Mutants of a minibinder against a DUF5615 domain-containing protein

The target was a DUF5615 domain-containing protein.

Target sequence: MKFLIDECLSPDLAKLARERGYPESSHVRWLGLAGAKDHVVTRRAVDDGYVLVTHNTADFRELYGREEVHVGLVAFNTAPGLMSLDFQLRLFLLALSELGGEEAWNEVLEITVNAGRVVTIDRFDLPE

Starting binder sequence: SKEEAREAPYWRETIVYTEVTGAEGGFPGDKPVFKRVETLTWIDEDGNPQEEVTTEYYKTPPPLFQ

Predicted complex (target, then binder):
Amino acid sequence: MKFLIDECLSPDLAKLARERGYPESSHVRWLGLAGAKDHVVTRRAVDDGYVLVTHNTADFRELYGREEVHVGLVAFNTAPGLMSLDFQLRLFLLALSELGGEEAWNEVLEITVNAGRVVTIDRFDLPE
Amino acid sequence: SKEEAREAPYWRETIVYTEVTGAEGGFPGDKPVFKRVETLTWIDEDGNPQEEVTTEYYKTPPPLFQ
């Protein structure tokens, strides 16, 4: 399993993934995809077998709904004001714990954090 | 079960963490505890909706509450 961290998230998430036993993990900036459109990022992640990690849930959920086969999407639904580096790392650690170290073909994992200290984790298939 | 659900043509798992009173979790005192509710839904091979709900309580904060 290897992760591709979207541009909206810190490259330190890719470093954490490498430290946690996923040495092929990367960030879109490290792959020369800085400023790339979401469909280009999706194509790269799907073709190269990356689990994509993003803060832009709505756009990537739509794009992954059109992919016949992929190795996973991880999306964070949190207010931008909550997305400190420390919080991003905590979100990603929670995602790694829920994934259990194995790719799950065509699965989406979404983590939602509301201002009321409610944490919701959704797992489902795309395409449905 | 998760095994049954993941083989179904349509499934969803939702896990919700909330901070609640210790009394709700059956713990002594009034210190808060953390409630985890897992809801697993799927459509079985006969087309019937299925649902499993599991509720657990923890004294230790989950990562995002720390």

Every structure and binding outcome described here was computed, and none was measured.

The first mutant was W11L/T14Y, with both mutations in the binder's first strand. W11 had rested against target E107, R123, F124 and D125 and hydrogen-bonded to D125, while T14 had hydrogen-bonded to target D122. Think of W11L/T14Y as a downgrade to predicted binding. L11 only grazed the target, Y14 lay against target T120 and D122 without the hydrogen bond, and binder R6 lost its salt bridge to target E107. Leucine probably could not cover the surface that the broad indole ring had, though either mutation may have contributed. The start remained the incumbent.

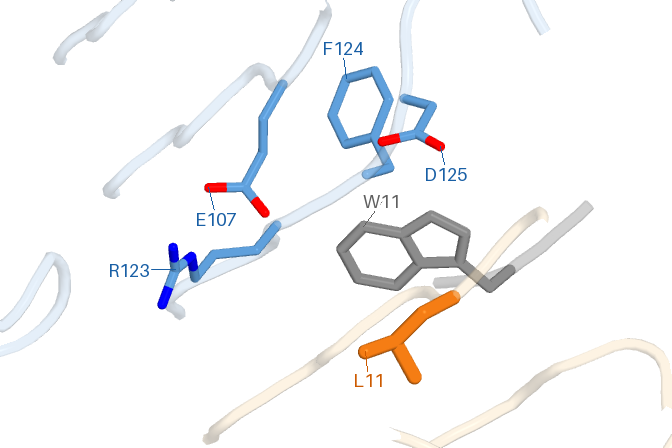
W11L is shown with the old side chain in gray, the new one in orange, and target E107, R123, F124 and D125 in blue. Throughout, dashed lines are the polar contacts of just the one model drawn; the discussion ignores those that don't recur across predictions.

In V16L/F65Q, first-strand V16 had only brushed target V118, V119 and T120, while F65, in the binder's C-terminal loop, had packed against target R117 and V119. Here was the deal with this mutant: it was predicted to bind worse, and it was dropped. L16 stayed peripheral, Q65 hydrogen-bonded to the backbone of target R117, and binder Y17 and T18 lost their packing with target I121 and V118, respectively. Losing a nonpolar side chain at 65 was a plausible cause, but the mutations were not separated.

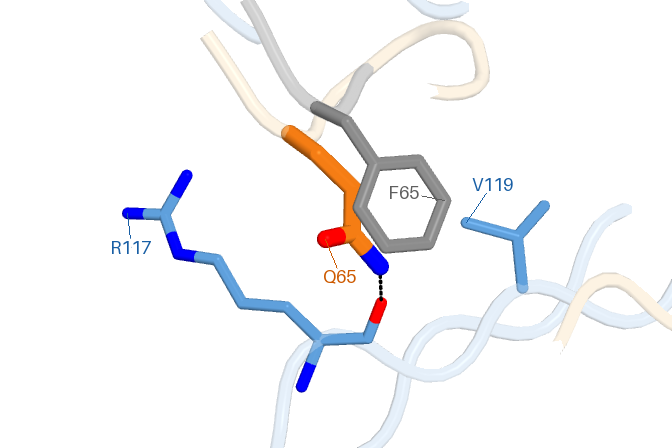
F65Q is shown beside target R117 and V119.

P63I changed a loop proline whose backbone had hydrogen-bonded to target R90. Under P63I, the modelled interface became stronger. I63 kept that bond and added contact with L93 and L94 on the target's helix. A branched hydrophobic side chain probably reached nonpolar surface that the compact proline ring could not. This mutant became the incumbent.

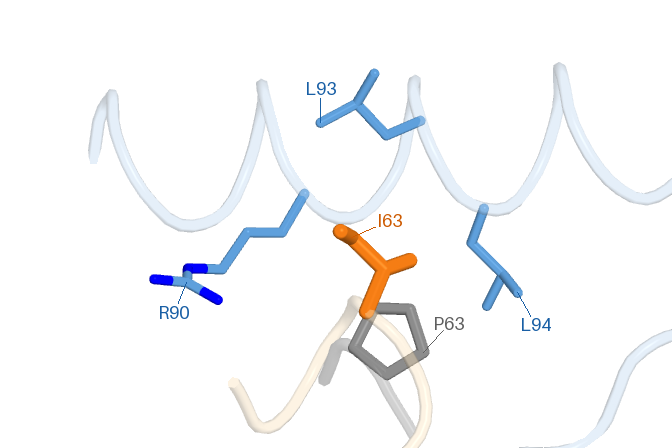
P63I is shown with target R90, L93 and L94.

F65L replaced the loop phenylalanine that lay against target R117 and V119. Think of it as a neutral mutation for predicted binding. L65 touched the same two residues, suggesting that a sizeable hydrophobic side chain could serve here without being aromatic. The incumbent kept F65.

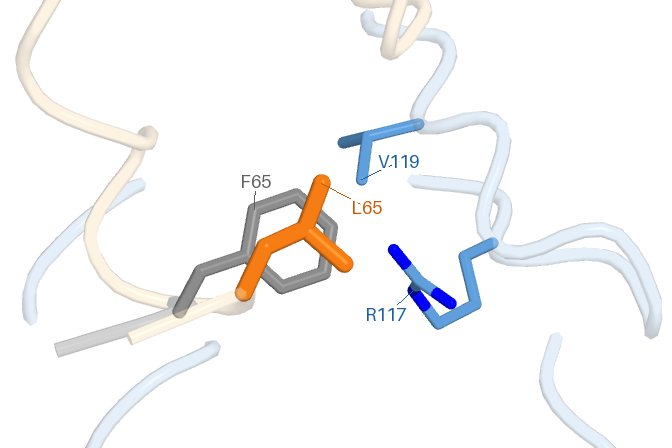
F65L is shown next to target R117 and V119.

R6K altered the binder's first helix, where R6 had formed a salt bridge with target E107 while sitting near the like charge of target R123. The deal here was that predicted binding stayed about the same. Lysine reproduced both the attraction and the potential repulsion, so the charge seemed to behave alike on either side chain. R6 stayed.

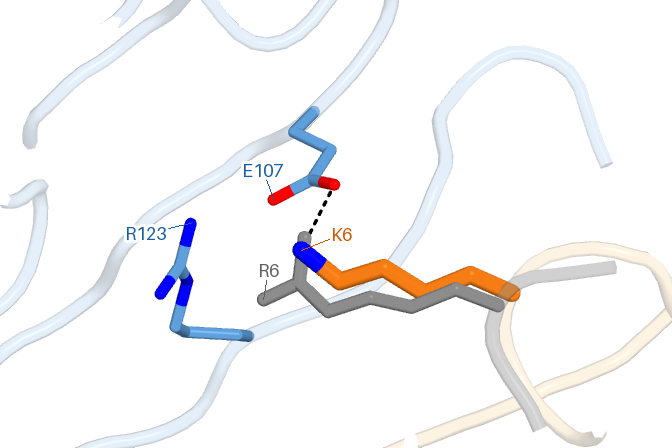
R6K is shown with target E107 and R123.

R12K made the same exchange in the first strand, where R12 had formed a salt bridge with target D122 and leaned on target F124. Under R12K, the modelled interface became neither stronger nor weaker. K12 lay against both residues but made no salt bridge, which suggested that this charge pair added little. The incumbent was unchanged.

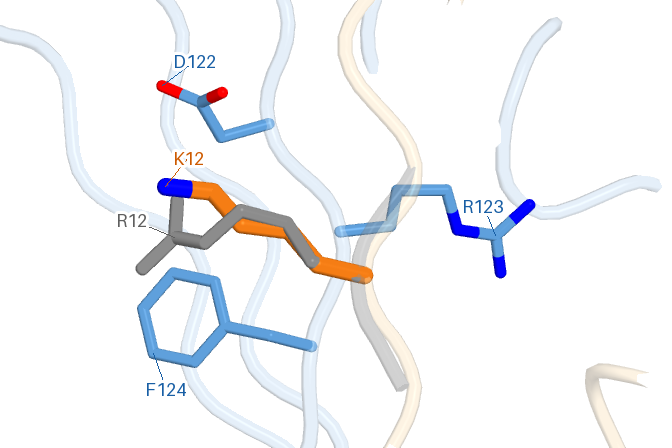
R12K is shown alongside target D122, R123 and F124.

L64V shortened a loop residue that had touched F87, R90, L91 and L94 on the target's helix and V119 on its strand. Think of L64V as an upgrade to predicted binding. V64 kept the helix contacts and let go of target V119, while binder F65 reached target V113 and binder E19 gained a salt bridge with target R117. The smaller side chain may have let the surrounding loop settle more comfortably. L64V joined P63I in the incumbent.

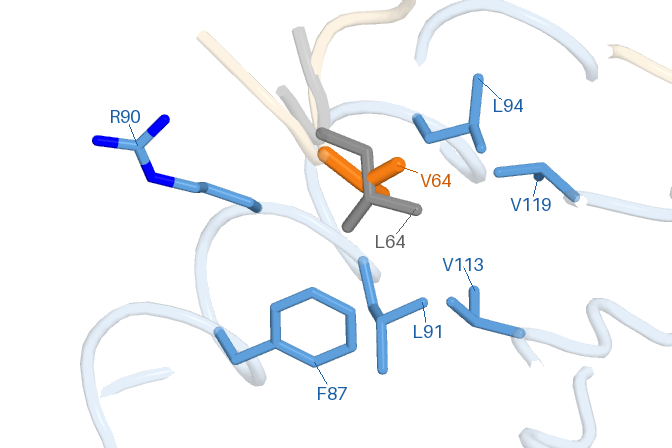
L64V is shown among target F87, R90, L91, L94, V113 and V119.

T18N changed a first-strand threonine that had rested on target V118. Here was the deal with T18N: it was expected to bind worse. N18 still met V118, but binder Y17 lost its packing with target V119, binder V64 traded target F87 for V119, and binder F65 left target V113. Threonine's branched side chain suits a strand better than asparagine does, so the mutation may have disturbed how the binder was seated. T18 was retained.

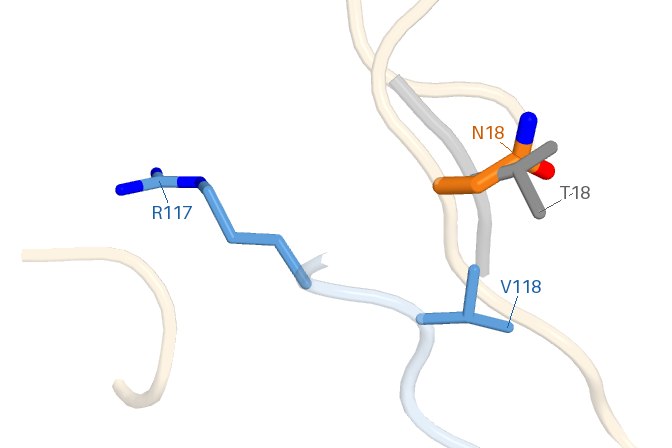
T18N is shown with target R117 and V118.

K59S/V64L combined two loop mutations. K59 had made no lasting contact with the target, whereas V64 had touched target F87, R90, L91 and L94. Under this pair, the predicted interface became weaker. L64 exchanged target L94 for V119, binder F65 lost target V113, and the bridge from binder E19 to target R117 disappeared. This reversed the changes seen with L64V, making leucine the likelier cause, although K59S was never tested alone. Neither mutation was kept.

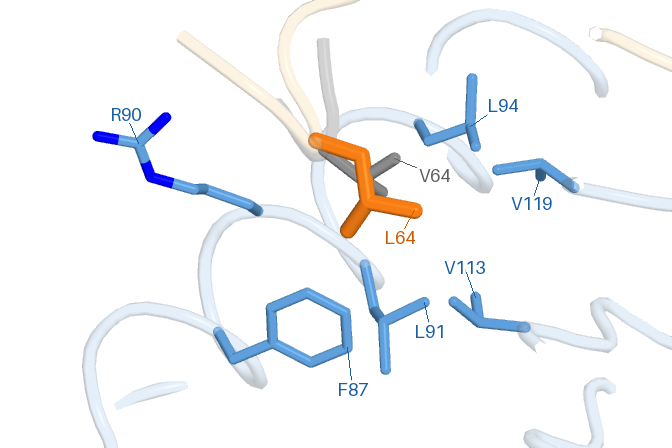
V64L is shown among target F87, R90, L91, L94, V113 and V119.

Y17F removed the hydroxyl from a first-strand tyrosine that had paired its backbone with target V119 and packed against target V119 and I121. Think of Y17F as neutral for computed binding. F17 preserved both interactions with V119 but no longer met I121, and binder E19 lost its bridge to target R117. Apparently neither the hydroxyl nor those lost contacts were essential. The incumbent kept Y17.

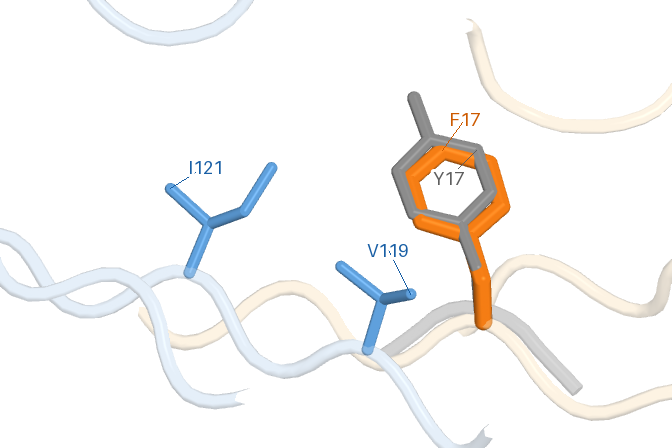
Y17F is shown beside target V119 and I121.

In T21P/F34W, first-strand T21 had had no steady partner on the target, and second-strand F34 had only skimmed target R117. The deal with this pair was that it was predicted to bind better. P21 and W34 were no more engaged than their predecessors, but the binder's loop contacts shifted: P62 met target V119, and I63 left target L93 and L94 for F87 and R90. Contacts at the mutated sites did not explain the gain. An indirect effect on the binder's shape was possible, and neither mutation could be credited alone. Both entered the incumbent.

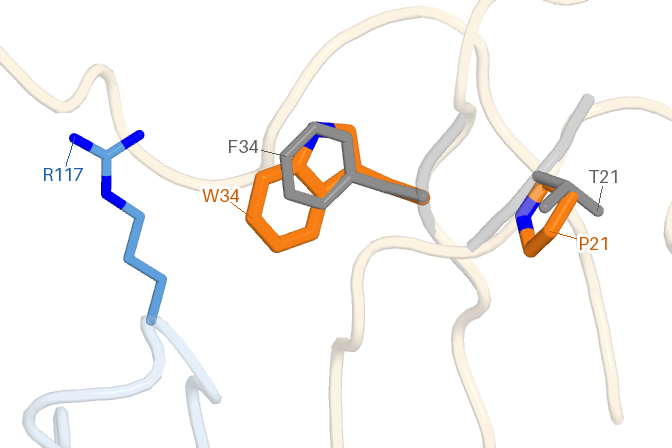
F34W and T21P are shown with target R117.

Q66N shortened the binder's terminal residue, which had made only glancing contact with target R90. Under Q66N, the modelled interface stayed about as strong. N66 was just as marginal, as might be expected of a similar amide at a chain end. Q66 remained.

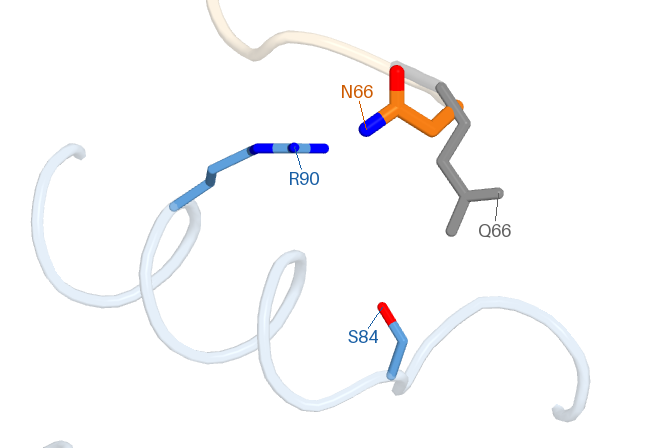
Q66N is shown with target S84 and R90.

R12Y put an aromatic ring where the first-strand arginine had bridged to target D122 and lain against target F124. Think of R12Y as making no real difference to predicted binding. Y12 hydrogen-bonded to D122 and packed against both residues. Taken with R12K, this suggested that the position accepted different long side chains and did not need a positive charge. The incumbent kept R12.

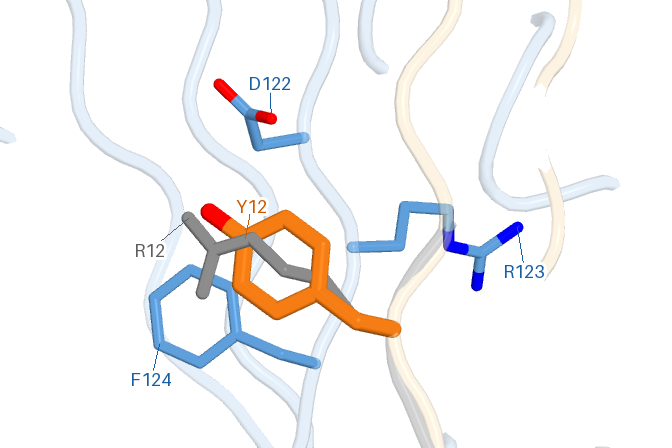
R12Y is shown alongside target D122, R123 and F124.

W11L/F65Q replaced aromatic residues in both the strand and the loop. W11 had covered target E107, R123, F124 and D125, and F65 by now sat against target F87, V113, R117 and V119. Here was the deal with this mutant: it was predicted to bind far worse. L11 scarcely reached the target, and Q65 merely brushed target F87. Binder R6 lost its bridge to target E107, and binder V64 its packing with target R90. Renewed contacts from binder E19 to target R117 and from binder I63 to target L94 did not compensate. Two separate anchors had probably been weakened at once, though the share of each was unknown. The incumbent stood.

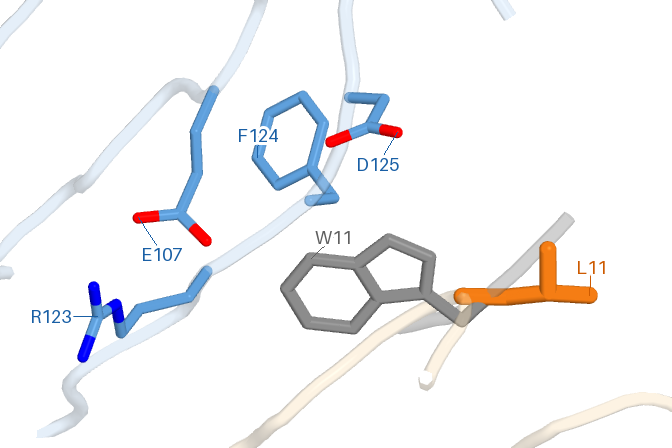
W11L is shown with target E107, R123, F124 and D125.

P62E put a glutamate in place of the loop proline that had rested on target V119. Under P62E, the predicted interface became far weaker. E62 found no stable partner, binder I63 lost target F87 and L91, and binder V64 lost its backbone hydrogen bond to target R90. Polar contacts appeared elsewhere, from binder Y17 and R36 to target E98 and from the binder's Q66 backbone to target R90. Proline had probably both stiffened the loop and suited the nonpolar surface, whereas a flexible, charged residue did neither. P62 was retained.

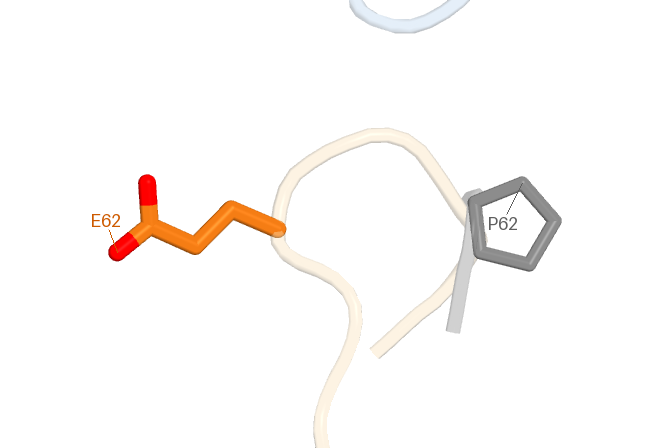
P62E is shown with the old binder laid onto the new pose and no target residue near enough to be drawn.

V64N changed a loop valine that, in this incumbent, had only target R90 as a partner, through packing and a backbone hydrogen bond. Think of V64N as a neutral mutation for predicted binding. N64 kept both interactions, binder T14 gained packing with target D122, and the binder's Q66 backbone bonded to target R90. At least in this loop arrangement, a compact side chain seemed sufficient whether or not it was hydrophobic. V64 stayed.

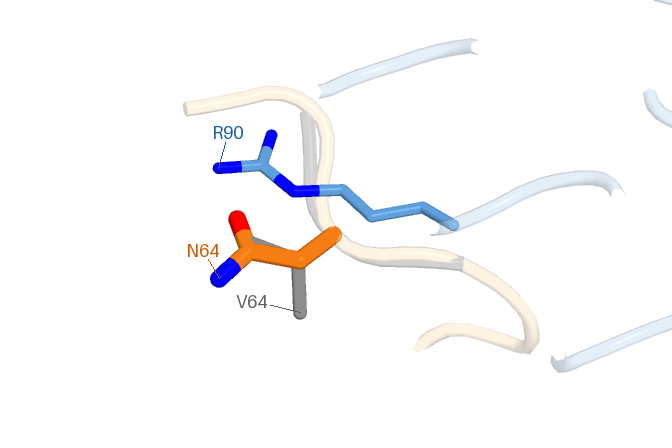
V64N is shown beside target R90.

The best design overall was T21P/F34W/P63I/L64V. It was predicted to bind far better than the start, and its interface was modelled with confidence.

Final binder sequence: SKEEAREAPYWRETIVYTEVPGAEGGFPGDKPVWKRVETLTWIDEDGNPQEEVTTEYYKTPPIVFQ

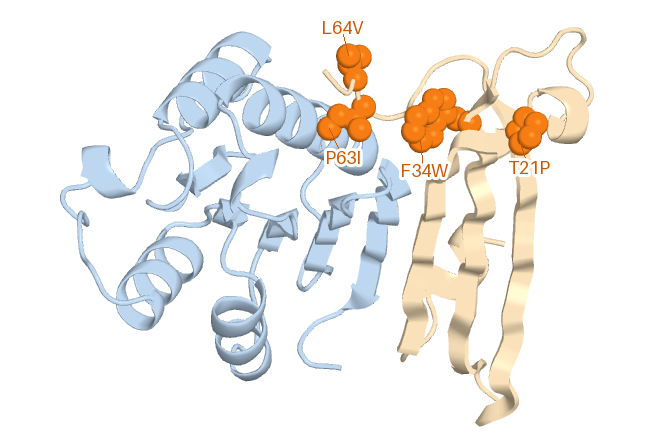
The whole final complex is shown with the target in pale blue, the binder in pale orange, and the side chains of T21P/F34W/P63I/L64V as orange spheres.

The predictions favored a binder that laid a strand along the target's own, with binder E13, I15 and Y17 pairing backbone to backbone with target R123, I121 and V119. On that binder strand they favored a broad aromatic at 11 over target E107 and R123 to D125, although W11 was only mutated in pairs, and threonine over asparagine at 18, beside target V118. Binder position 17 accepted tyrosine or phenylalanine, 12 accepted arginine, lysine or tyrosine, and helix position 6 took either arginine or lysine near target E107.

They also favored a largely nonpolar binder loop against target F87, R90, L91, V113, R117 and V119. That meant proline at 62, isoleucine at 63, a compact residue such as valine or asparagine at 64, and phenylalanine or leucine at 65. Binder P21 and W34 were favored as a pair, for reasons that remained unclear. The choices to avoid were glutamate at 62, asparagine at 18, leucine at 64, and shrinking W11 while making F65 polar. Across these mutants, preserving the packing of strand and loop appeared to matter more to predicted binding than adding salt bridges.